User: A single tyrosine sits among the many charged residues at the site on this target, a DNA-binding MerR transcriptional regulator from Nocardia.

The target sequence is MLIGEFADRSGTSARMLRYYEQQGLVRARRSANGYRVYDEGELPIVHKIRSMQELGFELDELSPFVTCMRAGNPSGDECPESMDTLRRRLTEVNDAIDELLAIRELLHRQLATAESKGYQ

The starting minibinder, 93 residues long, is GLSRLEQLELLRAEILALLSAAKERAKSRTKPEKKRAFALFRFIARQARLTARNLVYMNDEPDDEQAKLEAVMKEFFAEMDELEKEFKEVIAA

Predicted complex (target, then binder):
């Protein structure tokens, strides 16, 4: 597939695909005329990259998932390095949740104090 | 509405103000509180990078406009990286 068709089928733009290729995540070969040509087997790779970015992963964190998929694991999640990456991200997300919970508790106490004075 | 460049500059300004304020507020907190606040800081910065990348790369802009978008994104990411480094110094203090 040329880059235009591949972008349409993978749900992204030609510019984003060039960026993924520059980062070493997506593979293309060159036609005799120098155009990028993508195999259909790259479609699942791009779908995985997009889904992982939506979860907040940086592109430099995604090589374990791509490598895992290229080794024959369709989800890319089951390889040891993939699971380590998921664990680190989950820990970071849980710590961010704890900060938001602390903020919520403070607001709850401040409002409760204000309401007790307003009732009086 | 706003051009992609205007949207990117607005995102840049709002996120940098928010991250800078979070870093300043952390200076008076305990070390465990600083680390927890840093986790939220990093979460926000990651989401901002995702949004910026989409603004910059999910488009068909002419090459000269594309170059402007990429330059602003690189400046923005470098500014967030600097704030992250400063926050780490706040934690270490």
């Amino acid at each position: 597939m040329l880059i235009g068709e591949f972008a349409d089928r993978s749900g992204t733009s030609a510019r984003m695909l060039r960026y993924y290729e520059q980062q070493g995540l997506v593979r293309a070969r060159r036609s005799a005329n120098g155009y990028r040509v993508y195999d259909e087997g790259e479609l699942p790779i791009v779908h995985k990259i997009r889904s992982m970015q939506e979860l907040g992963f940086e592109l430099d964190e995604l090589s374990p998932f791509v490598t895992c998929m290229r080794a024959g694991n369709p989800s890319g999640d089951e390889c040891p390095e993939s699971m380590d990456t998921l664990r680190r991200r989950l820990t970071e997300v849980n710590d961010a949740i704890d900060e938001l919970l602390a903020i919520r508790e403070l607001l709850h106490r401040q409002l409760a104090t204000a309401e007790s004075k307003g009732y009086q | 509405g706003l051009s992609r460049l205007e949207q990117l500059e607005l995102l840049r300004a709002e996120i940098l103000a928010l991250l800078s304020a979070a870093k300043e507020r952390a200076k008076s907190r305990t070390k465990p509180e600083k680390k927890r606040a840093f986790a939220l800081f990093r979460f926000i910065a990651r989401q901002a990078r995702l949004t910026a990348r989409n603004l910059v790369y999910m488009n068909d802009e002419p090459d000269d406009e594309q170059a402007k978008l990429e330059a602003v994104m690189k400046e923005f990411f470098a500014e967030m990286d600097e704030l992250e480094k400063e926050f780490k110094e706040v934690i270490a203090a």

How do they fit together?

Expert: All structures and outcomes here are computed predictions, untested by experiment. The binder's second helix runs from an acidic patch around target Glu92 and Glu99 to that tyrosine, Tyr19, and nearby Met16. The following loop and third helix meet target Arg15. Each step mutates the binder and is compared with the parent, the best design so far.

User: Does R36Y gain or lose affinity for the target?

Expert: It loses a great deal of predicted affinity. Arg36, in the second helix, lies against target Asp98 and Glu99 and forms a salt bridge with the latter. Tyrosine keeps the packing and adds Asp95, but has no positive charge, which this acidic patch probably needs.

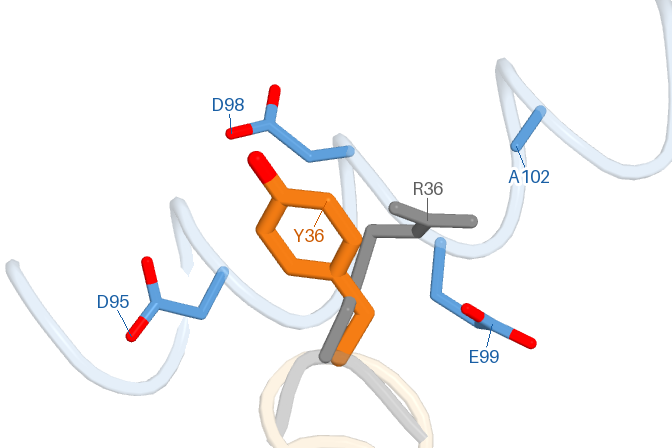
R36Y beside target Asp95, Asp98 and Glu99, with the old side chain gray, the new one orange and target residues blue. Throughout, dashed lines are the polar contacts of just the one model drawn; the text goes by what most predictions agree on, which may be fewer bonds.

User: Does A37V improve binding?

Expert: No, predicted binding is worse. Next along the helix, Ala37 only grazes target Glu99, while valine presses against it. A greasy group may be unwelcome beside that carboxylate, and valine also suits helices less than alanine does.

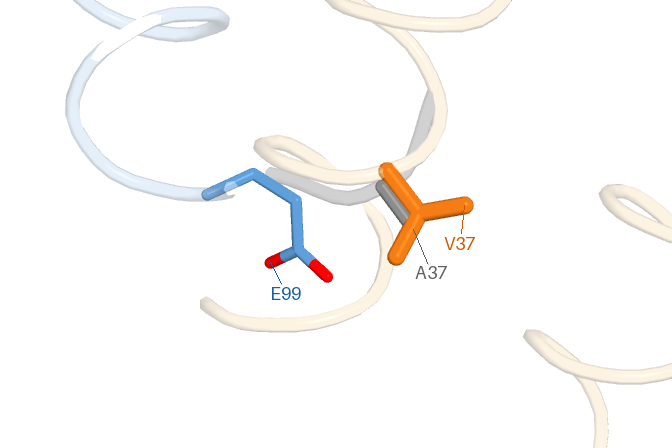
A37V beside target Glu99.

User: Does M58R/D63E loosen the binder's hold?

Expert: Yes, the modelled hold is reduced. Met58, in the loop, rests on target Thr12 and Met16, whereas arginine just brushes Ser13 and Arg15. Position 63, in the third helix, keeps its salt bridge to target Arg15, though binder Asn59 loses its hydrogen bond there. A positive charge near Arg15 could be the trouble, but neither mutation is tested alone.

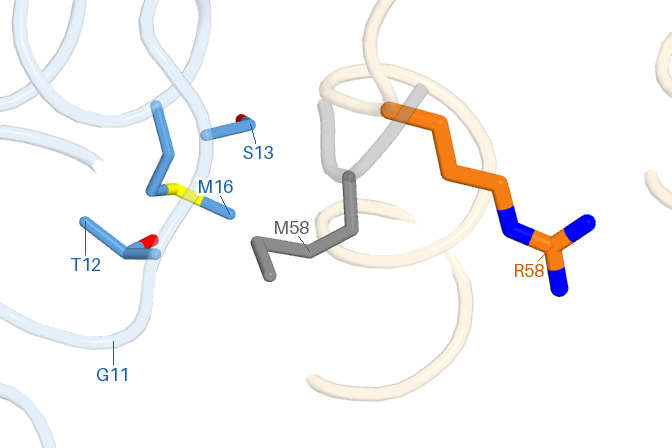
M58R beside target Thr12, Ser13 and Met16.

User: Does the binder bind better with Y57V?

Expert: No, it is predicted to bind far worse. Tyr57, at the end of the second helix, spreads across target Arg15, Met16 and Tyr19. Valine keeps the backbone hydrogen bond to target Ser13 but packs against Met16 alone. Binder Met58 also leaves Met16, and Gln66 loses its hydrogen bond to Arg15, so the broad ring seems to support this whole corner.

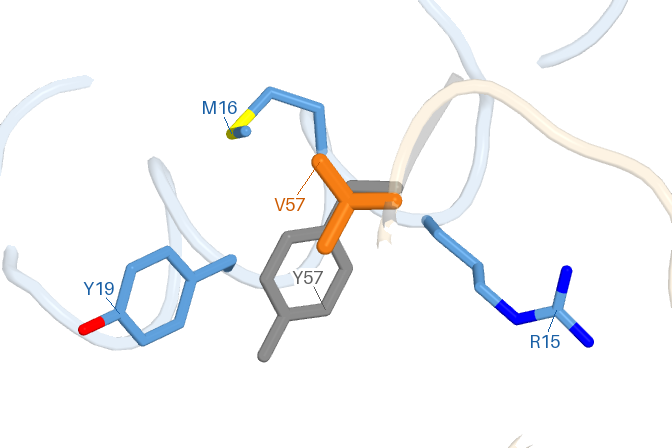
Y57V beside target Arg15, Met16 and Tyr19.

User: Does affinity rise or fall with A39L/R42Y?

Expert: Computed affinity falls sharply. Ala39 fits against target Asp95 and Ala96, while leucine contacts only Asp95. Tyr42 replaces arginine's salt bridge to target Glu92 with a hydrogen bond and packing. Binder Phe43 gains contacts, but Arg29, Arg36 and Leu40 all lose some, suggesting that the added bulk shifts the helix.

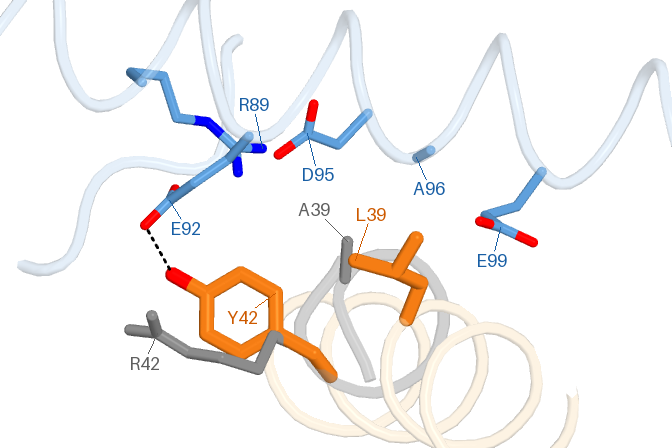
A39L and R42Y beside target Glu92, Asp95 and Ala96.

User: Does binding go up with L40A?

Expert: No, it is expected to go down. Leu40 reaches from the second helix to target Ala96, Glu99 and Leu100, and alanine retains only Glu99. The likely cost is the lost hydrophobic contact in an otherwise highly charged area.

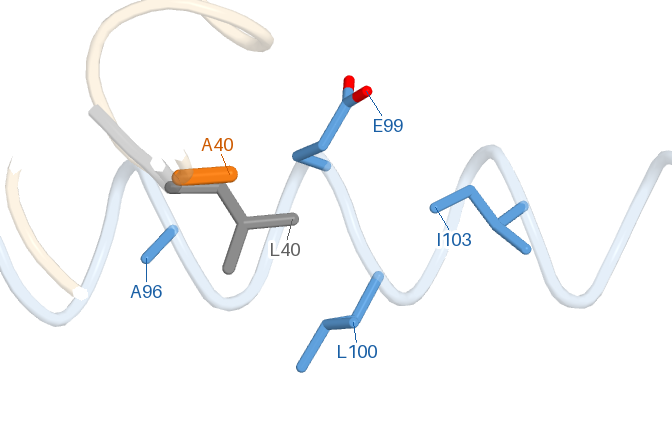
L40A beside target Ala96, Glu99 and Leu100.

User: Does A22M weaken the hold?

Expert: No, the predicted hold is essentially unaffected. Position 22 is in the first helix, and neither side chain makes lasting contact with the target. The parent is still the starting design.

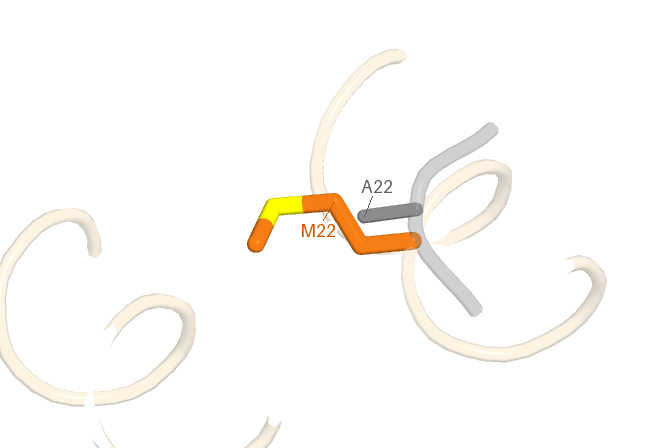
A22M, with no target residue close enough to be drawn.

User: Is binding better with A37Y/L40V?

Expert: No, it is far worse in the prediction, and the binder has no reliable placement, so new contacts cannot be described. The pair puts a large ring beside target Glu99 and shortens the side chain that reaches Leu100. Both positions have already fared poorly when mutated, so either could contribute.

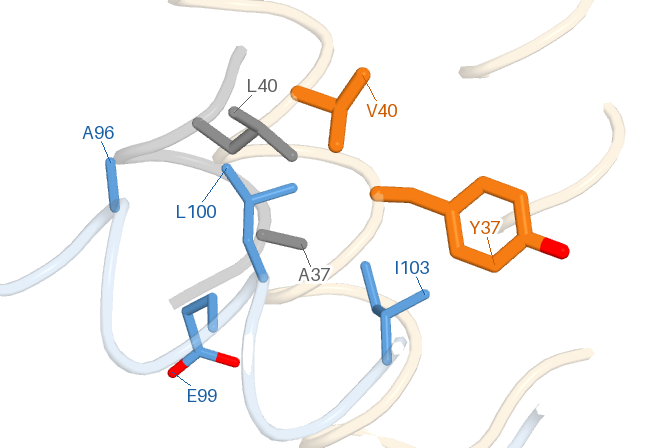
L40V and A37Y beside target Ala96, Glu99 and Leu100.

User: Does R42N gain or lose affinity?

Expert: Neither; predicted affinity is about the same. Arg42's salt bridge to target Glu92 disappears, and asparagine makes no stable contact instead. The bridge looks dispensable, so its loss alone is unlikely to explain the A39L/R42Y result.

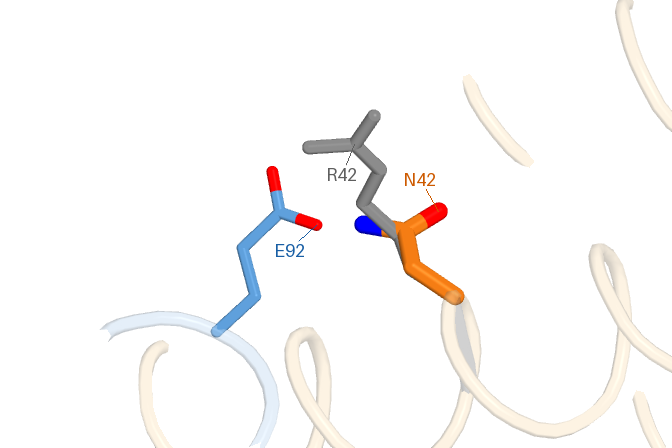
R42N beside target Glu92.

User: Does R29Q/R49S help binding?

Expert: No, modelled binding is worse. Arg29, in a loop, forms a salt bridge with target Glu99, which glutamine hardly reaches. Position 49, in the second helix, only skims target Glu58 either way. Binder Arg46 also shifts toward Glu58, losing its hydrogen bond to the target Gly56 backbone and its packing on Arg89. The lost charge at Glu99 is a plausible cause, though it is not isolated.

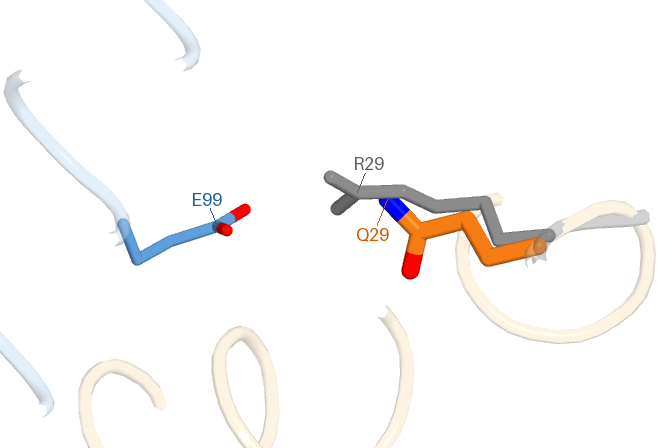
R29Q beside target Glu99.

User: Does R36W/R46Y reduce the hold?

Expert: Yes, the expected hold is greatly reduced, and the docking becomes too uncertain to read. In the parent, Arg36 pairs with target Glu99, while Arg46 pairs with target Glu61 and Glu92 and hydrogen-bonds to Gly56. Neutral rings cannot replace those salt bridges. Since R36Y is so damaging alone, the share due to R46Y is unclear.

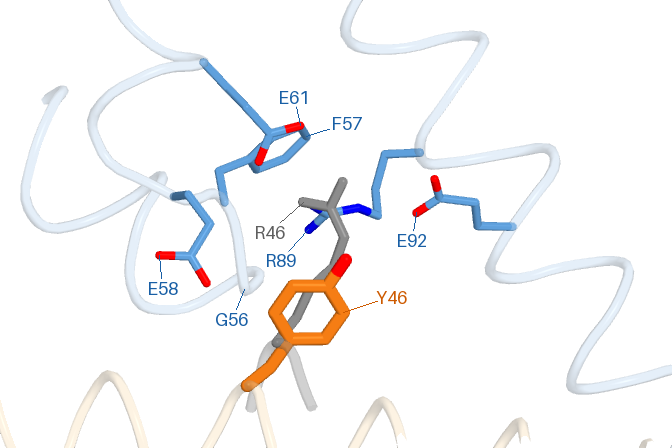
R46Y beside target Gly56, Glu61, Arg89 and Glu92.

User: Does the binder do better with F43V?

Expert: Yes, it is predicted to bind better, and this becomes the parent. Phe43, in the middle of the second helix, lightly touches target Arg89 and Ala96. Valine does the same and also grazes Glu92. The smaller side chain may let the helix settle more comfortably, but such faint contacts do not establish that.

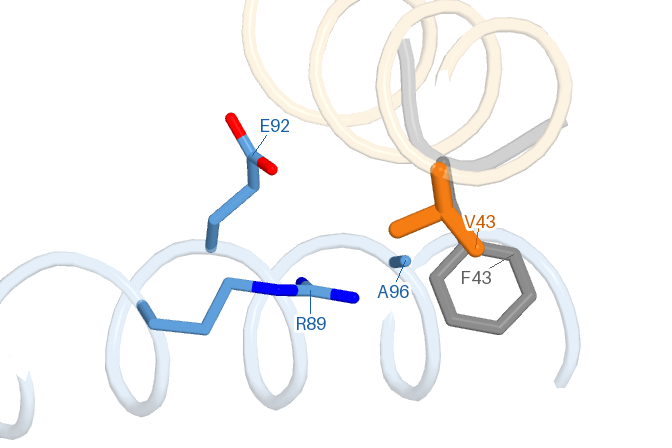
F43V beside target Arg89, Glu92 and Ala96.

User: What does P62D do to affinity?

Expert: It gains computed affinity and is carried forward with F43V. Proline and aspartate both make only glancing contact with target Arg15 from the loop, and binder Asn59 loses its hydrogen bond to that arginine. The contacts do not explain the gain, though a negative charge near Arg15 or a freer backbone might.

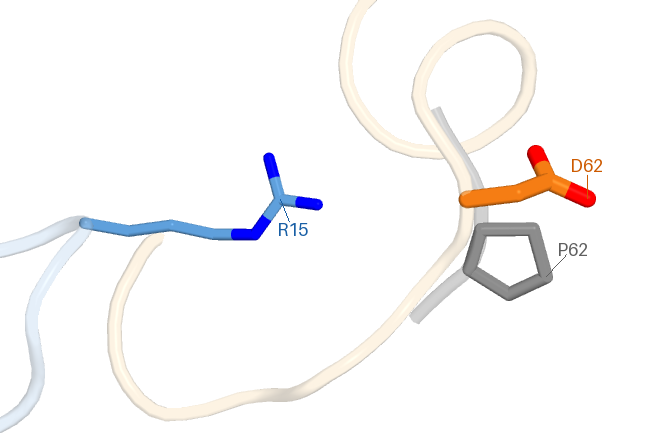
P62D beside target Arg15.

User: Does L18E/R53I make binding stronger?

Expert: Yes, predicted binding goes up, and both mutations join the parent. Position 18, in the first helix, has no consistent target contact before or after. Arg53, in the second, lies against target Tyr19 and Leu59 and forms a salt bridge with Glu58. Isoleucine gives up Glu58 and Leu59 and sits on Met16 and Tyr19. That hydrophobic match is appealing, but the gain belongs to the pair.

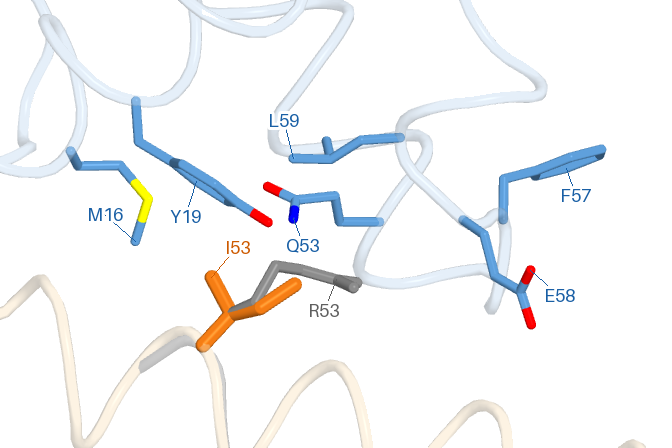
R53I beside target Met16, Tyr19, Glu58 and Leu59.

User: Does Q66W loosen the hold?

Expert: No, the modelled hold is about the same, so the parent stays. In the third helix, glutamine and tryptophan both lean on target Arg15, and binder Asn59 regains its hydrogen bond. A ring can stack on arginine, but brings no evident benefit here.

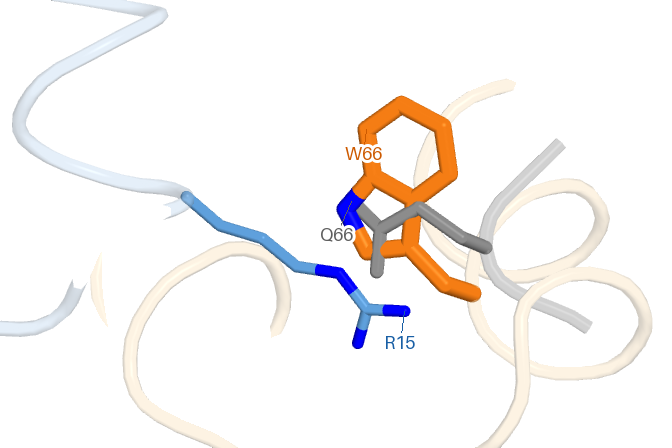
Q66W beside target Arg15.

User: Is binding better with R49N?

Expert: No, it is predicted to be about the same, and the mutation is not kept. In this parent, Arg49 both rests on target Glu58 and forms a salt bridge with it. Asparagine keeps only the packing, so the charge pair apparently adds little.

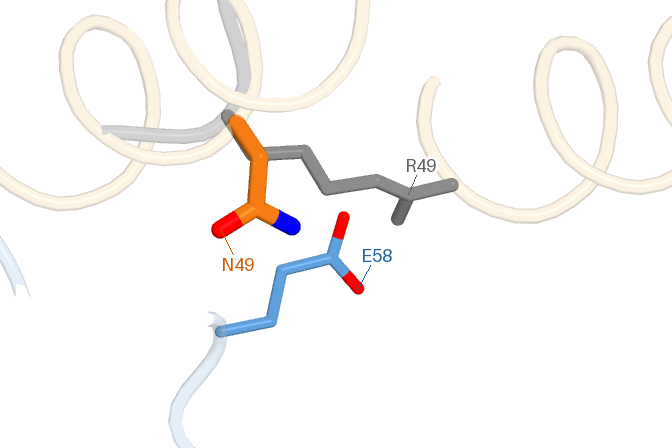
R49N beside target Glu58.

User: Does M58Q gain or lose affinity?

Expert: Neither; expected affinity barely changes, and the parent stands. Glutamine trades methionine's packing on target Thr12, Ser13 and Met16 for a hydrogen bond to Thr12. Binder Tyr57 and Asn59 gain backbone hydrogen bonds to target Met16 and Arg15, while binder Arg4 nears the like-charged Arg15. These changes may offset one another.

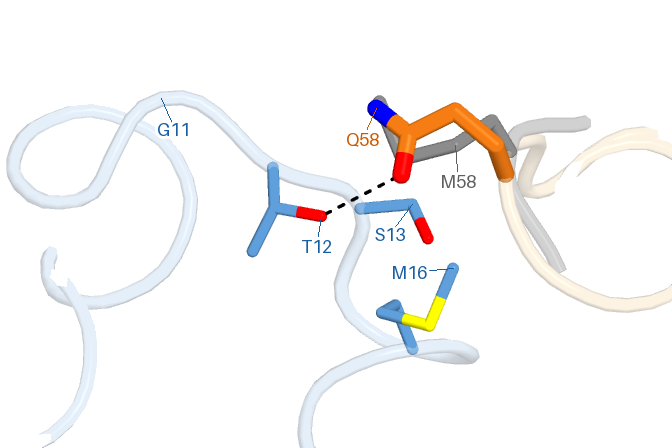
M58Q beside target Thr12, Ser13 and Met16.

User: Does R42N/E61D improve binding?

Expert: No, predicted binding stays about level, so neither is kept. Arg42 now pairs with target Glu58 and Glu92, and asparagine loses both salt bridges, again without apparent cost. In the loop, Asp61 preserves glutamate's backbone hydrogen bond to target Arg15. Binder Arg4, Tyr57 and Asn59 shift as they do with M58Q, and Met58 leaves target Ser13.

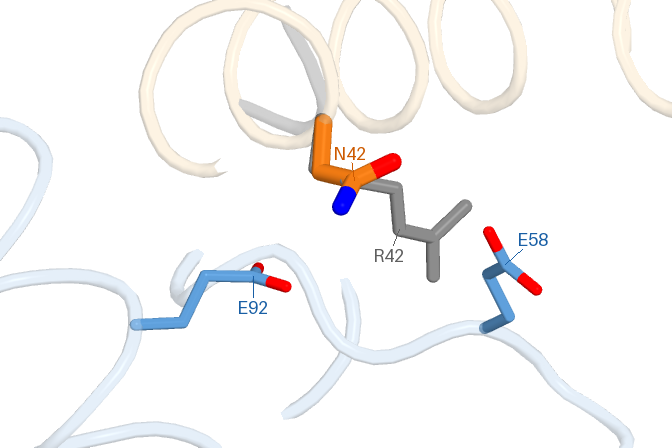
R42N beside target Glu58 and Glu92.

User: Which design is best overall?

Expert: The one carrying L18E/F43V/R53I/P62D. It is predicted to bind far better than the start, with a confidently modelled interface.

Its sequence is GLSRLEQLELLRAEILAELSAAKERAKSRTKPEKKRAFALFRVIARQARLTAINLVYMNDEDDDEQAKLEAVMKEFFAEMDELEKEFKEVIAA

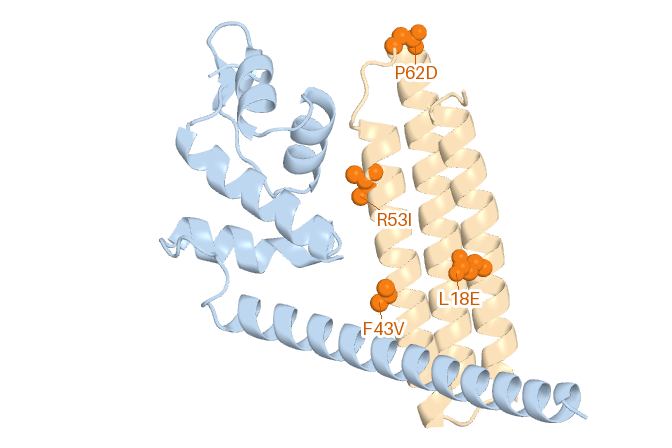
The whole final complex, with the target pale blue, the binder pale orange and side chains that differ from the start as orange spheres.

User: What does this target want from a binder?

Expert: The predictions favor positive charge at the acidic patch and hydrophobic packing at both ends of the second helix. Binder Arg36 pairs with target Glu99, and Leu40 reaches Ala96 and Leu100. Binder Arg29 and Arg46 also look worth keeping, though each is mutated only in a pair. At the other end, position 57 favors a broad ring over target Arg15, Met16 and Tyr19, with Ile53 fitting alongside and acidic residues at 62 and 63 near Arg15.

They also favor modest side chains along the helix: alanine at 37, valine over phenylalanine at 43, and perhaps alanine at 39. Binder positions 42, 49 and 66 tolerate some change, as does 58 when the replacement is glutamine. The things to avoid are shrinking Leu40 or Tyr57, replacing Arg36 with a ring, adding bulk at 37 and, less certainly, placing another positive charge beside target Arg15.